Designing a minibinder against Sinobacterium acylphosphatase

Target, Sinobacterium acylphosphatase: MTNTMGTIHGVISGKVQGVWYRRFVEHEAGLYDIHGYAKNLDNGSVEIMLTGEAEQLHEMVKQLIVGPENSRVDKIEITPQRYTELEGFQIL

Starting minibinder: SYEERRRLARENGLIGPYAYLPFSSITISGKKLKRLQKKHREDSKKFEEALDNGEDVEELAKKFRKEFDKILEEN

Here is the predicted structure of the unmutated complex.
Amino acid sequence: MTNTMGTIHGVISGKVQGVWYRRFVEHEAGLYDIHGYAKNLDNGSVEIMLTGEAEQLHEMVKQLIVGPENSRVDKIEITPQRYTELEGFQIL
Amino acid sequence: SYEERRRLARENGLIGPYAYLPFSSITISGKKLKRLQKKHREDSKKFEEALDNGEDVEELAKKFRKEFDKILEEN
């Protein structure tokens, strides 16, 4: 049986910069065998691009809704993307 | 054509054995987001307490996931 691989793009808004949110995303990605990046945007949001098994992406999104202890997530936008092979995880 | 539409969907990660996600685009904010966050925190606390008490947490985790997904899928 093969698992469905997918790629998602996301924008997380709130108190999410300067609170270790990108490191939280990196840590969670490692637990779910998800690759991609987390990037601080000029407007204070964090952008993510995540590639991995669809079921693991679904579970990871649930963790992103809460975020790390010092963060406050006010909005999360997730959009499926064309599947893209990404290696490792980058903090941008 | 049908095949062309499938090719474009596959290139966009929408269909195929390795390319499709189990969910569509989501935007969550406001009261729904706060409900989900509260649910997650409460469930996490109960899960950790059950685990520390040596309880079988498998059925508890399944219940929490189902309840969370139900809220997530609401309008």

Every structure and binding effect described here was predicted by computation, and none was measured.

Variant 1. The starting sequence, as the first working design, received p.Gly13Glu, p.Ser24Arg and p.Gln37Tyr. Gly13 and Ser24 grazed the target, while Gln37 hydrogen-bonded to the backbone of target Ile65 and Val73. The variant came out behind in the prediction and was dropped. The binder moved, and Tyr37 lay against target Ile65 and Val66 without those bonds, whose loss may have contributed.

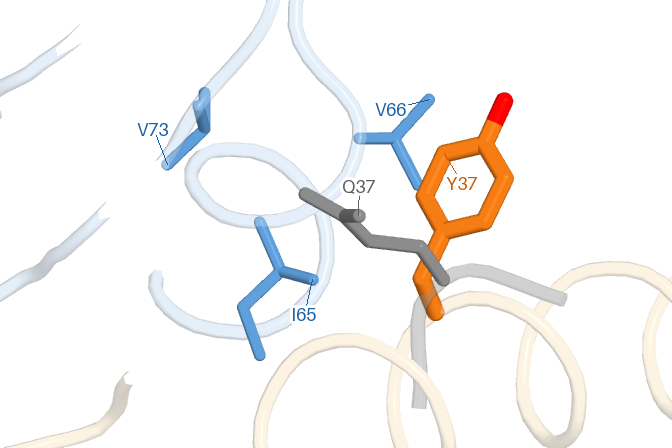
The p.Gln37Tyr site with target Ile65, Val66 and Val73, showing the old side chain in gray, the new in orange and target residues in blue. Each close-up shows one of several predicted models, with close polar atoms joined by dashes; the description keeps to bonds found in a majority of the models.

Variant 2. The replacements were p.Glu11Asp, p.Tyr18Arg and p.Leu72Ile. Glu11 had no lasting contact, Tyr18 brushed target Thr4 and Met5, and Leu72 brushed target His58. The set was predicted to be harmless but was not adopted. None of the new residues engaged the target, and the lost contacts had probably been marginal.

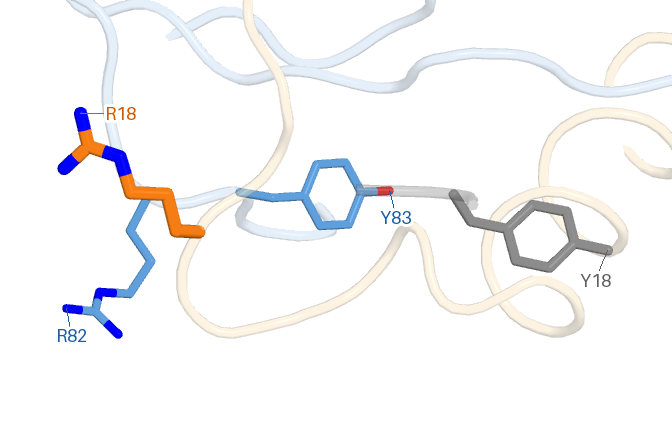
The p.Tyr18Arg site with target Arg82 and Tyr83, the old binder overlaid on the new pose.

Variant 3. This combined p.Asn12Glu, p.Ala19Trp, p.Ser29Asp and p.Arg65Lys. Ser29 rested against target Lys75, and the others made only glancing contacts. Predicted binding was essentially unchanged, so the working design stayed. Although the binder shifted, Asp29 still met target Lys75, and bulky Trp19 merely skimmed target Ala54, apparently burying little surface.

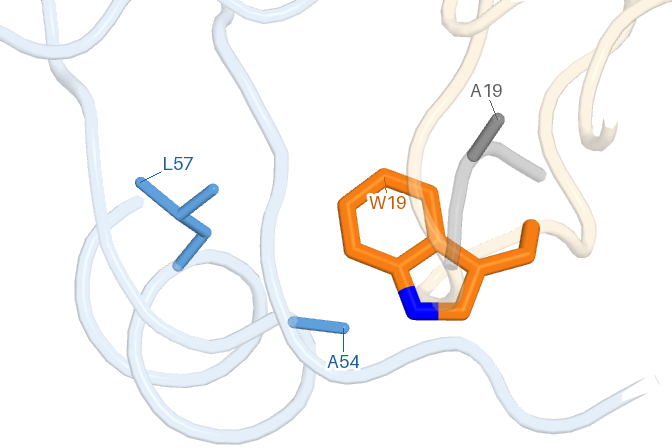
The p.Ala19Trp site with target Ala54 and Leu57, the old binder overlaid on the new pose.

Variant 4. Next came p.Ser24Glu, p.Ser29Glu, p.Gln37Met and p.Phe68Ser. The serines lay by target Pro80 and Lys75, Gln37 bonded to the target backbone, and Phe68 covered target Lys62 and Ile65. By the model, this variant was far less likely to bind, and it was discarded. No reliable arrangement emerged. Removing both a polar amide and an aromatic ring was a plausible cause.

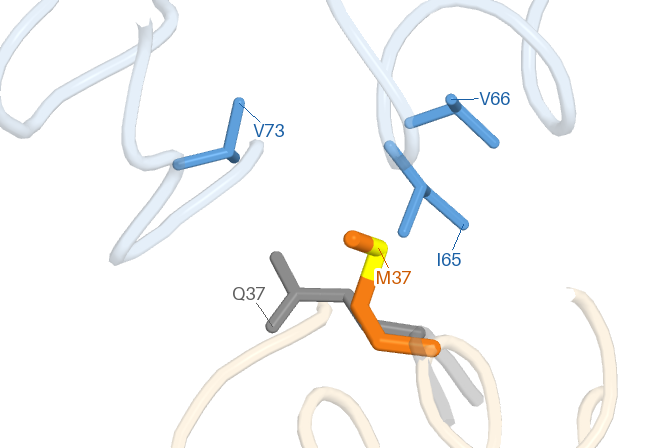
The p.Gln37Met site with target Ile65, Val66 and Val73.

Variant 5. The binder took p.Tyr18Arg, p.Ile26Ala, p.Ile28Thr and p.Arg65Ala. Tyr18 and Arg65 were peripheral. Ile26 and Ile28, in the binder's strand, formed backbone hydrogen bonds with target Ile78 and Ile76 respectively, and Ile28 also leaned on the latter. The changes were predicted to destabilize the complex and were rejected. The backbone bonds survived a shift in position, but Thr28 lost the side-chain contact, suggesting that strand pairing needed hydrophobic support.

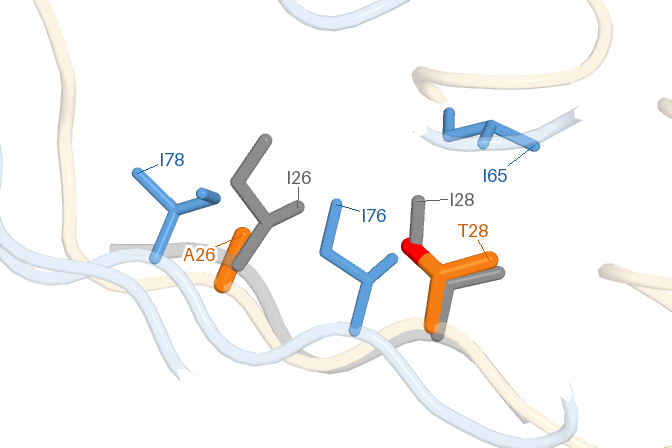
The p.Ile28Thr and p.Ile26Ala sites with target Ile65, Ile76 and Ile78.

Variant 6. The replacements p.Glu3Ala, p.Pro17Ser and p.Glu73Tyr altered residues with no persistent target contact. The variant came out far ahead in the prediction and became the working design. The binder settled differently, with Ala3 against target Tyr32, Ser17 near target Glu55 and Tyr73 near target His58. Its first helix also joined Tyr2 to target Glu59, Glu4 to target Leu31 and Arg6 to target Glu55. Removing negative charge may have eased the approach to this acidic patch, though no replacement was tested alone.

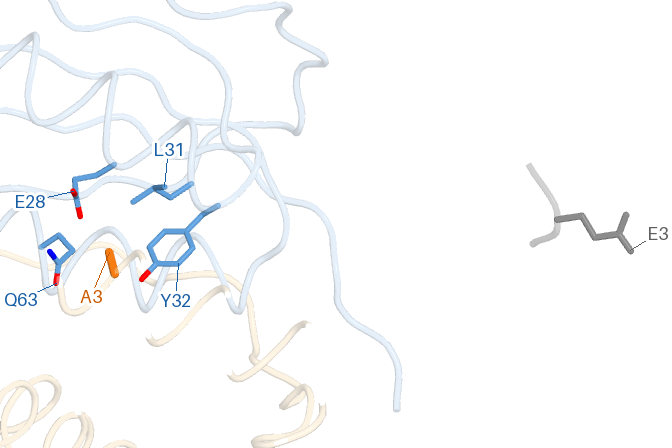
The p.Glu3Ala site with target Glu28, Leu31, Tyr32 and Gln63, the old binder overlaid on the new pose.

Variant 7. This carried p.Tyr20Phe, p.Ile28Val, p.Arg41Glu and p.Tyr73Phe. On the target, Tyr20 covered Ala54, Glu55 and His58, Ile28 met Ile65 and Ile76, Arg41 met Val66, and Tyr73 grazed His58. The set was predicted to diminish binding sharply and was dropped. Phe73 pressed closer to target His58, but Phe20 retained little contact, Val28 no longer reached target Ile65, and Glu41 disengaged. First-helix contacts also went, so even conservative changes may have disturbed the fit.

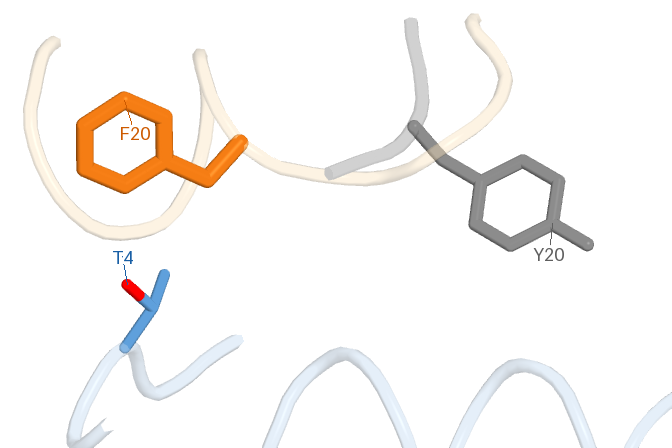
The p.Tyr20Phe site with target Thr4, the old binder overlaid on the new pose.

Variant 8. The replacements were p.Ser29Gln, p.Leu33Pro and p.Tyr73Gln. Ser29 and Tyr73 adjoined target Lys75 and His58, while Leu33 nestled among target Ile65, Val73 and Asp74. They were predicted to be very harmful and were not kept. Gln29 held its contact, but Pro33 reached only target Val73, Gln73 disengaged, and first-helix contacts disappeared. Proline, lacking a backbone amide hydrogen, may have distorted the second helix.

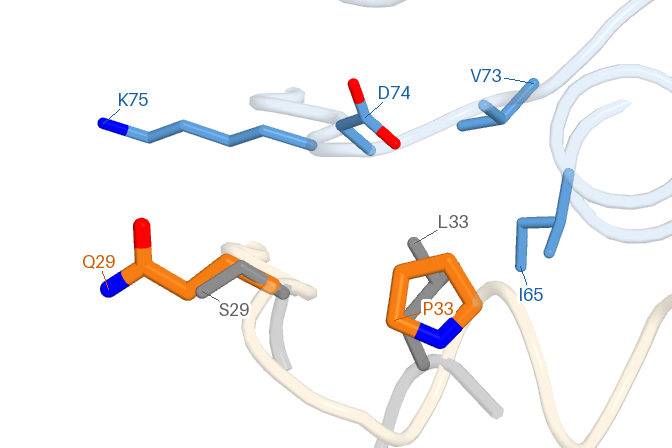
The p.Leu33Pro and p.Ser29Gln sites with target Ile65, Val73, Asp74 and Lys75.

Variant 9. Here p.Arg7Thr, p.Ser25Met and p.Arg41Met changed residues lying against target Leu31, near target Thr79 and against target Val66, respectively. The prediction came out about level, and the working design stood. Thr7 hydrogen-bonded to the backbone of target Leu31, and both methionines preserved the earlier contacts. Small gains and losses elsewhere seemed to cancel.

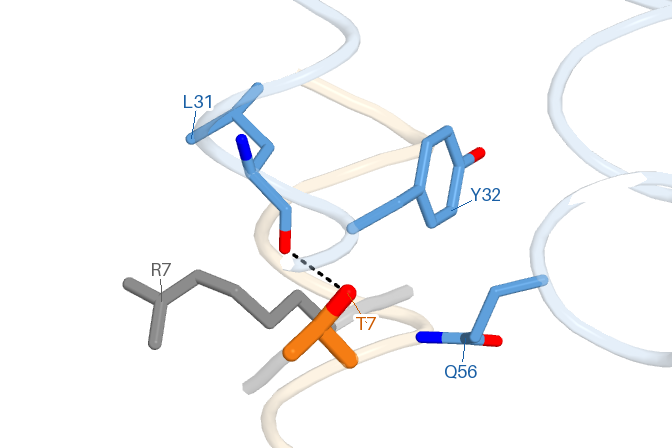
The p.Arg7Thr site with target Leu31, Tyr32 and Gln56.

Variant 10. This introduced p.Ile26Pro, p.His40Phe and p.Lys63Ala. Ile26 paired with and rested on target Ile78, His40 lay across target Lys62 and Val66 while hydrogen-bonding to target Gln63, and Lys63 made no contact. The variant fell far behind in the prediction and was discarded. Pro26 kept backbone bonding but lost side-chain contact, Phe40 met only target Val66, and first-helix contacts vanished. Either a constrained strand or the missing histidine bond could have been responsible.

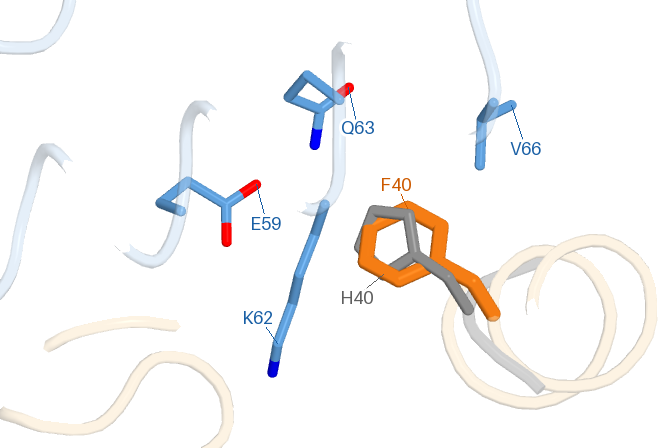
The p.His40Phe site with target Glu59, Lys62, Gln63 and Val66.

Variant 11. The binder received p.Ala3Pro, p.Leu21Ile, p.Ile28His and p.His40Phe. On the target, Ala3 met Tyr32, Leu21 skimmed Ala54 and His58, Ile28 met Ile65 and Ile76, and His40 bonded to Gln63. The combination was predicted to destabilize the complex greatly and was rejected. Pro3 and Ile21 disengaged, His28 lost target Ile65, and Phe40 touched target Gln63 without hydrogen bonding. Hydrophobic and polar contacts had probably both suffered.

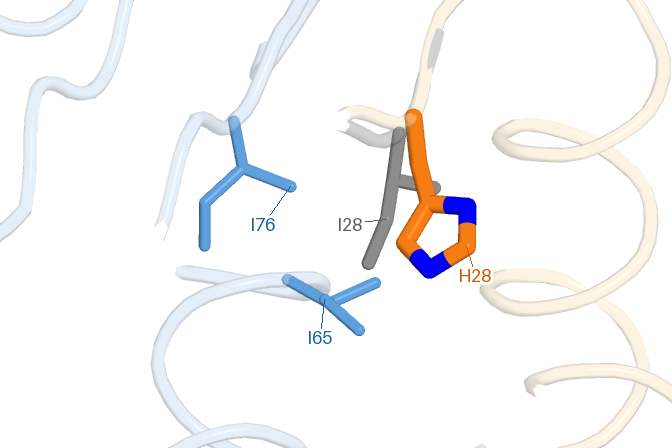
The p.Ile28His site with target Ile65 and Ile76.

Variant 12. The replacements were p.Phe23Tyr, p.Leu36Ser, p.Arg41Asp and p.Arg65His. Phe23 occupied a pocket formed by target Ile8, Leu57, His58, Val61 and Ile78. The others met target Ile65, Val66 and, faintly, Lys62, respectively. The model made binding much less likely, and the variant was dropped. With no dependable structure, the cause was uncertain, but burying a hydroxyl in a greasy pocket and removing a leucine could both have been costly.

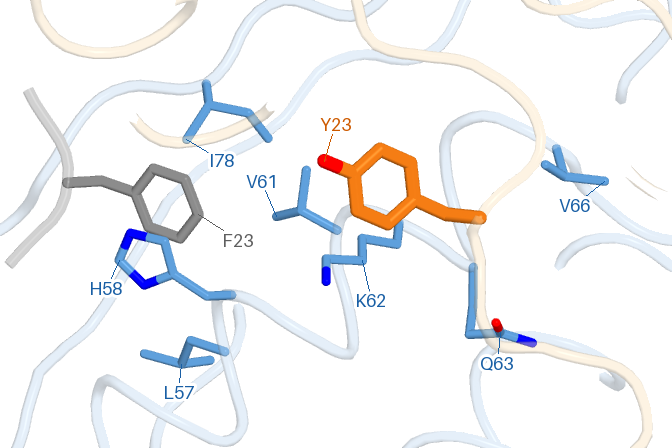
The p.Phe23Tyr site with target Leu57, His58, Val61 and Ile78, the variant overlaid on the earlier design's pose.

Variant 13. This combined p.Glu4Leu, p.Arg6Glu, p.Leu36Met and p.His40Asn. Glu4 touched target Leu31, Arg6 formed salt bridges with target Glu55 and Glu59, Leu36 met target Ile65, and His40 bonded to target Gln63. Predicted binding was greatly diminished, so the working design remained. Met36 kept its contact and Asn40 bonded instead to the backbone of target Lys62, but Leu4 and Glu6 disengaged. Charge reversal at position 6 probably turned attraction into repulsion.

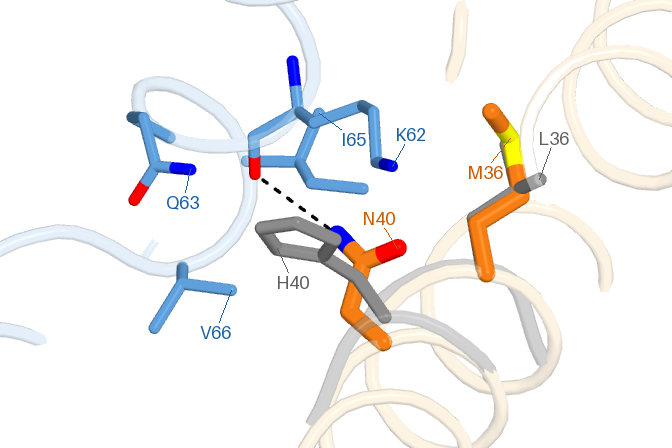
The p.His40Asn and p.Leu36Met sites with target Lys62, Gln63, Ile65 and Val66.

Variant 14. Next were p.Arg7Tyr, p.Arg10Ser, p.Ser25Glu and p.Tyr73His. Arg7 met target Leu31, Arg10 formed salt bridges with target Glu53 and Glu55, and Ser25 and Tyr73 made light contacts. The set was predicted to be neutral and was not adopted. Glu25 still skimmed the target strand, while the others lost contact. Arg10's bridges therefore seemed dispensable, perhaps because water competes for exposed charges.

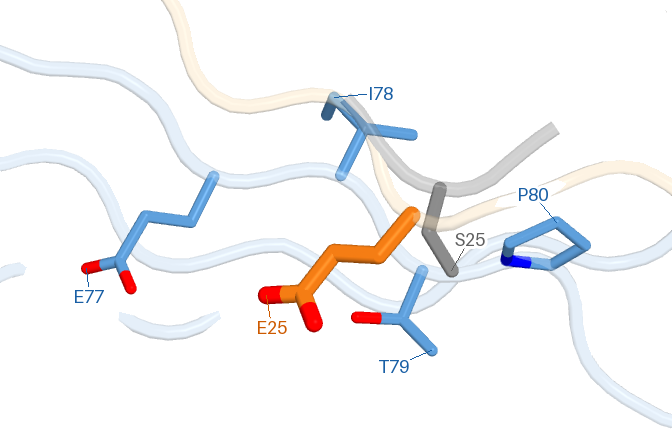
The p.Ser25Glu site with target Glu77, Ile78, Thr79 and Pro80.

Variant 15. This carried p.Tyr2Arg, p.Ser17Gly and p.Ile26Met. Tyr2 hydrogen-bonded to target Glu59, Ser17 grazed target Met1, Asn3 and Glu55, and Ile26 lay along target Ile78. The changes were predicted to be strongly harmful and were discarded. Arg2 and Gly17 made no lasting contact, and Met26 kept only backbone pairing. Glu4 and Arg6 also lost contacts, suggesting that the first helix had been unseated.

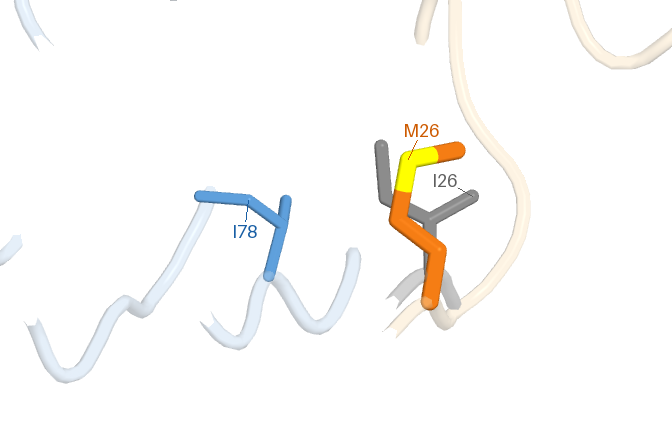
The p.Ile26Met site with target Ile78.

Variant 16. The replacements were p.Leu21Lys, p.Ile26Met, p.Ser29Val and p.Phe64Gln. Leu21 brushed target Ala54 and His58, Ile26 and Ser29 met target Ile78 and Lys75, and Phe64 had no contact. The variant was predicted to boost binding and became the working design. Met26 and Val29 preserved their predecessors' contacts, Lys21 grazed target His58, and Gln64 stayed clear. The contacts did not explain the gain, but methionine at 26 was evidently tolerable, which pointed to the other replacements in variant 15.

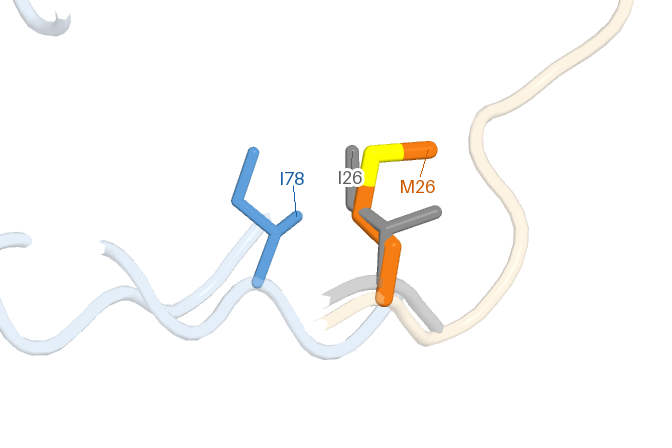
The p.Ile26Met site, drawn with target Ile78.

Variant 16 was the best overall, far ahead of the start in the prediction. It carried p.Glu3Ala, p.Pro17Ser, p.Leu21Lys, p.Ile26Met, p.Ser29Val, p.Phe64Gln and p.Glu73Tyr.

Final minibinder: SYAERRRLARENGLIGSYAYKPFSSMTIVGKKLKRLQKKHREDSKKFEEALDNGEDVEELAKKQRKEFDKILYEN

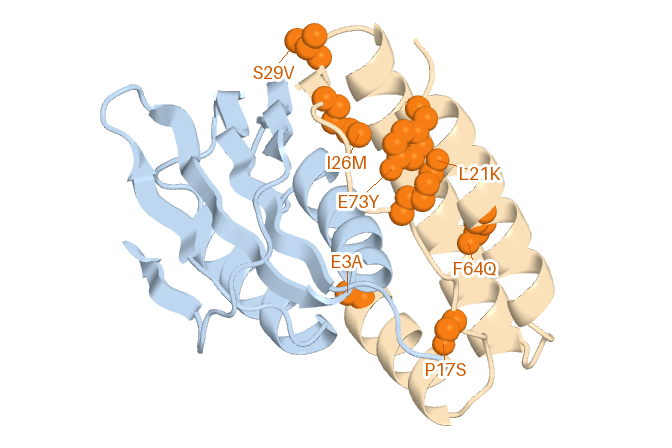
The final complex, with the target pale blue, the binder pale orange and side chains differing from the start as orange spheres.

The predictions favored a binder strand paired with target Ile76 and Ile78, with isoleucine or methionine at binder position 26 and isoleucine at 28. Phe23 filled the hydrophobic pocket, Leu33 and Leu36 covered target Ile65, and Tyr20 lay over target Ala54, Glu55 and His58. Gln37 and His40 supplied hydrogen bonds to the target backbone and target Gln63. In the first helix, the predictions favored small Ala3 against target Tyr32 and positive Arg6 near target Glu59, with Tyr2 retained. Binder positions 7, 10, 25 and 29 appeared permissive.

The predictions disfavored sets that placed proline in the contacting helices or strand, acids at binder positions 6 or 41, smaller or more polar residues at hydrophobic contacts, or substitutes for Gln37 and His40. Because replacements always came in groups, these preferences remained inferences.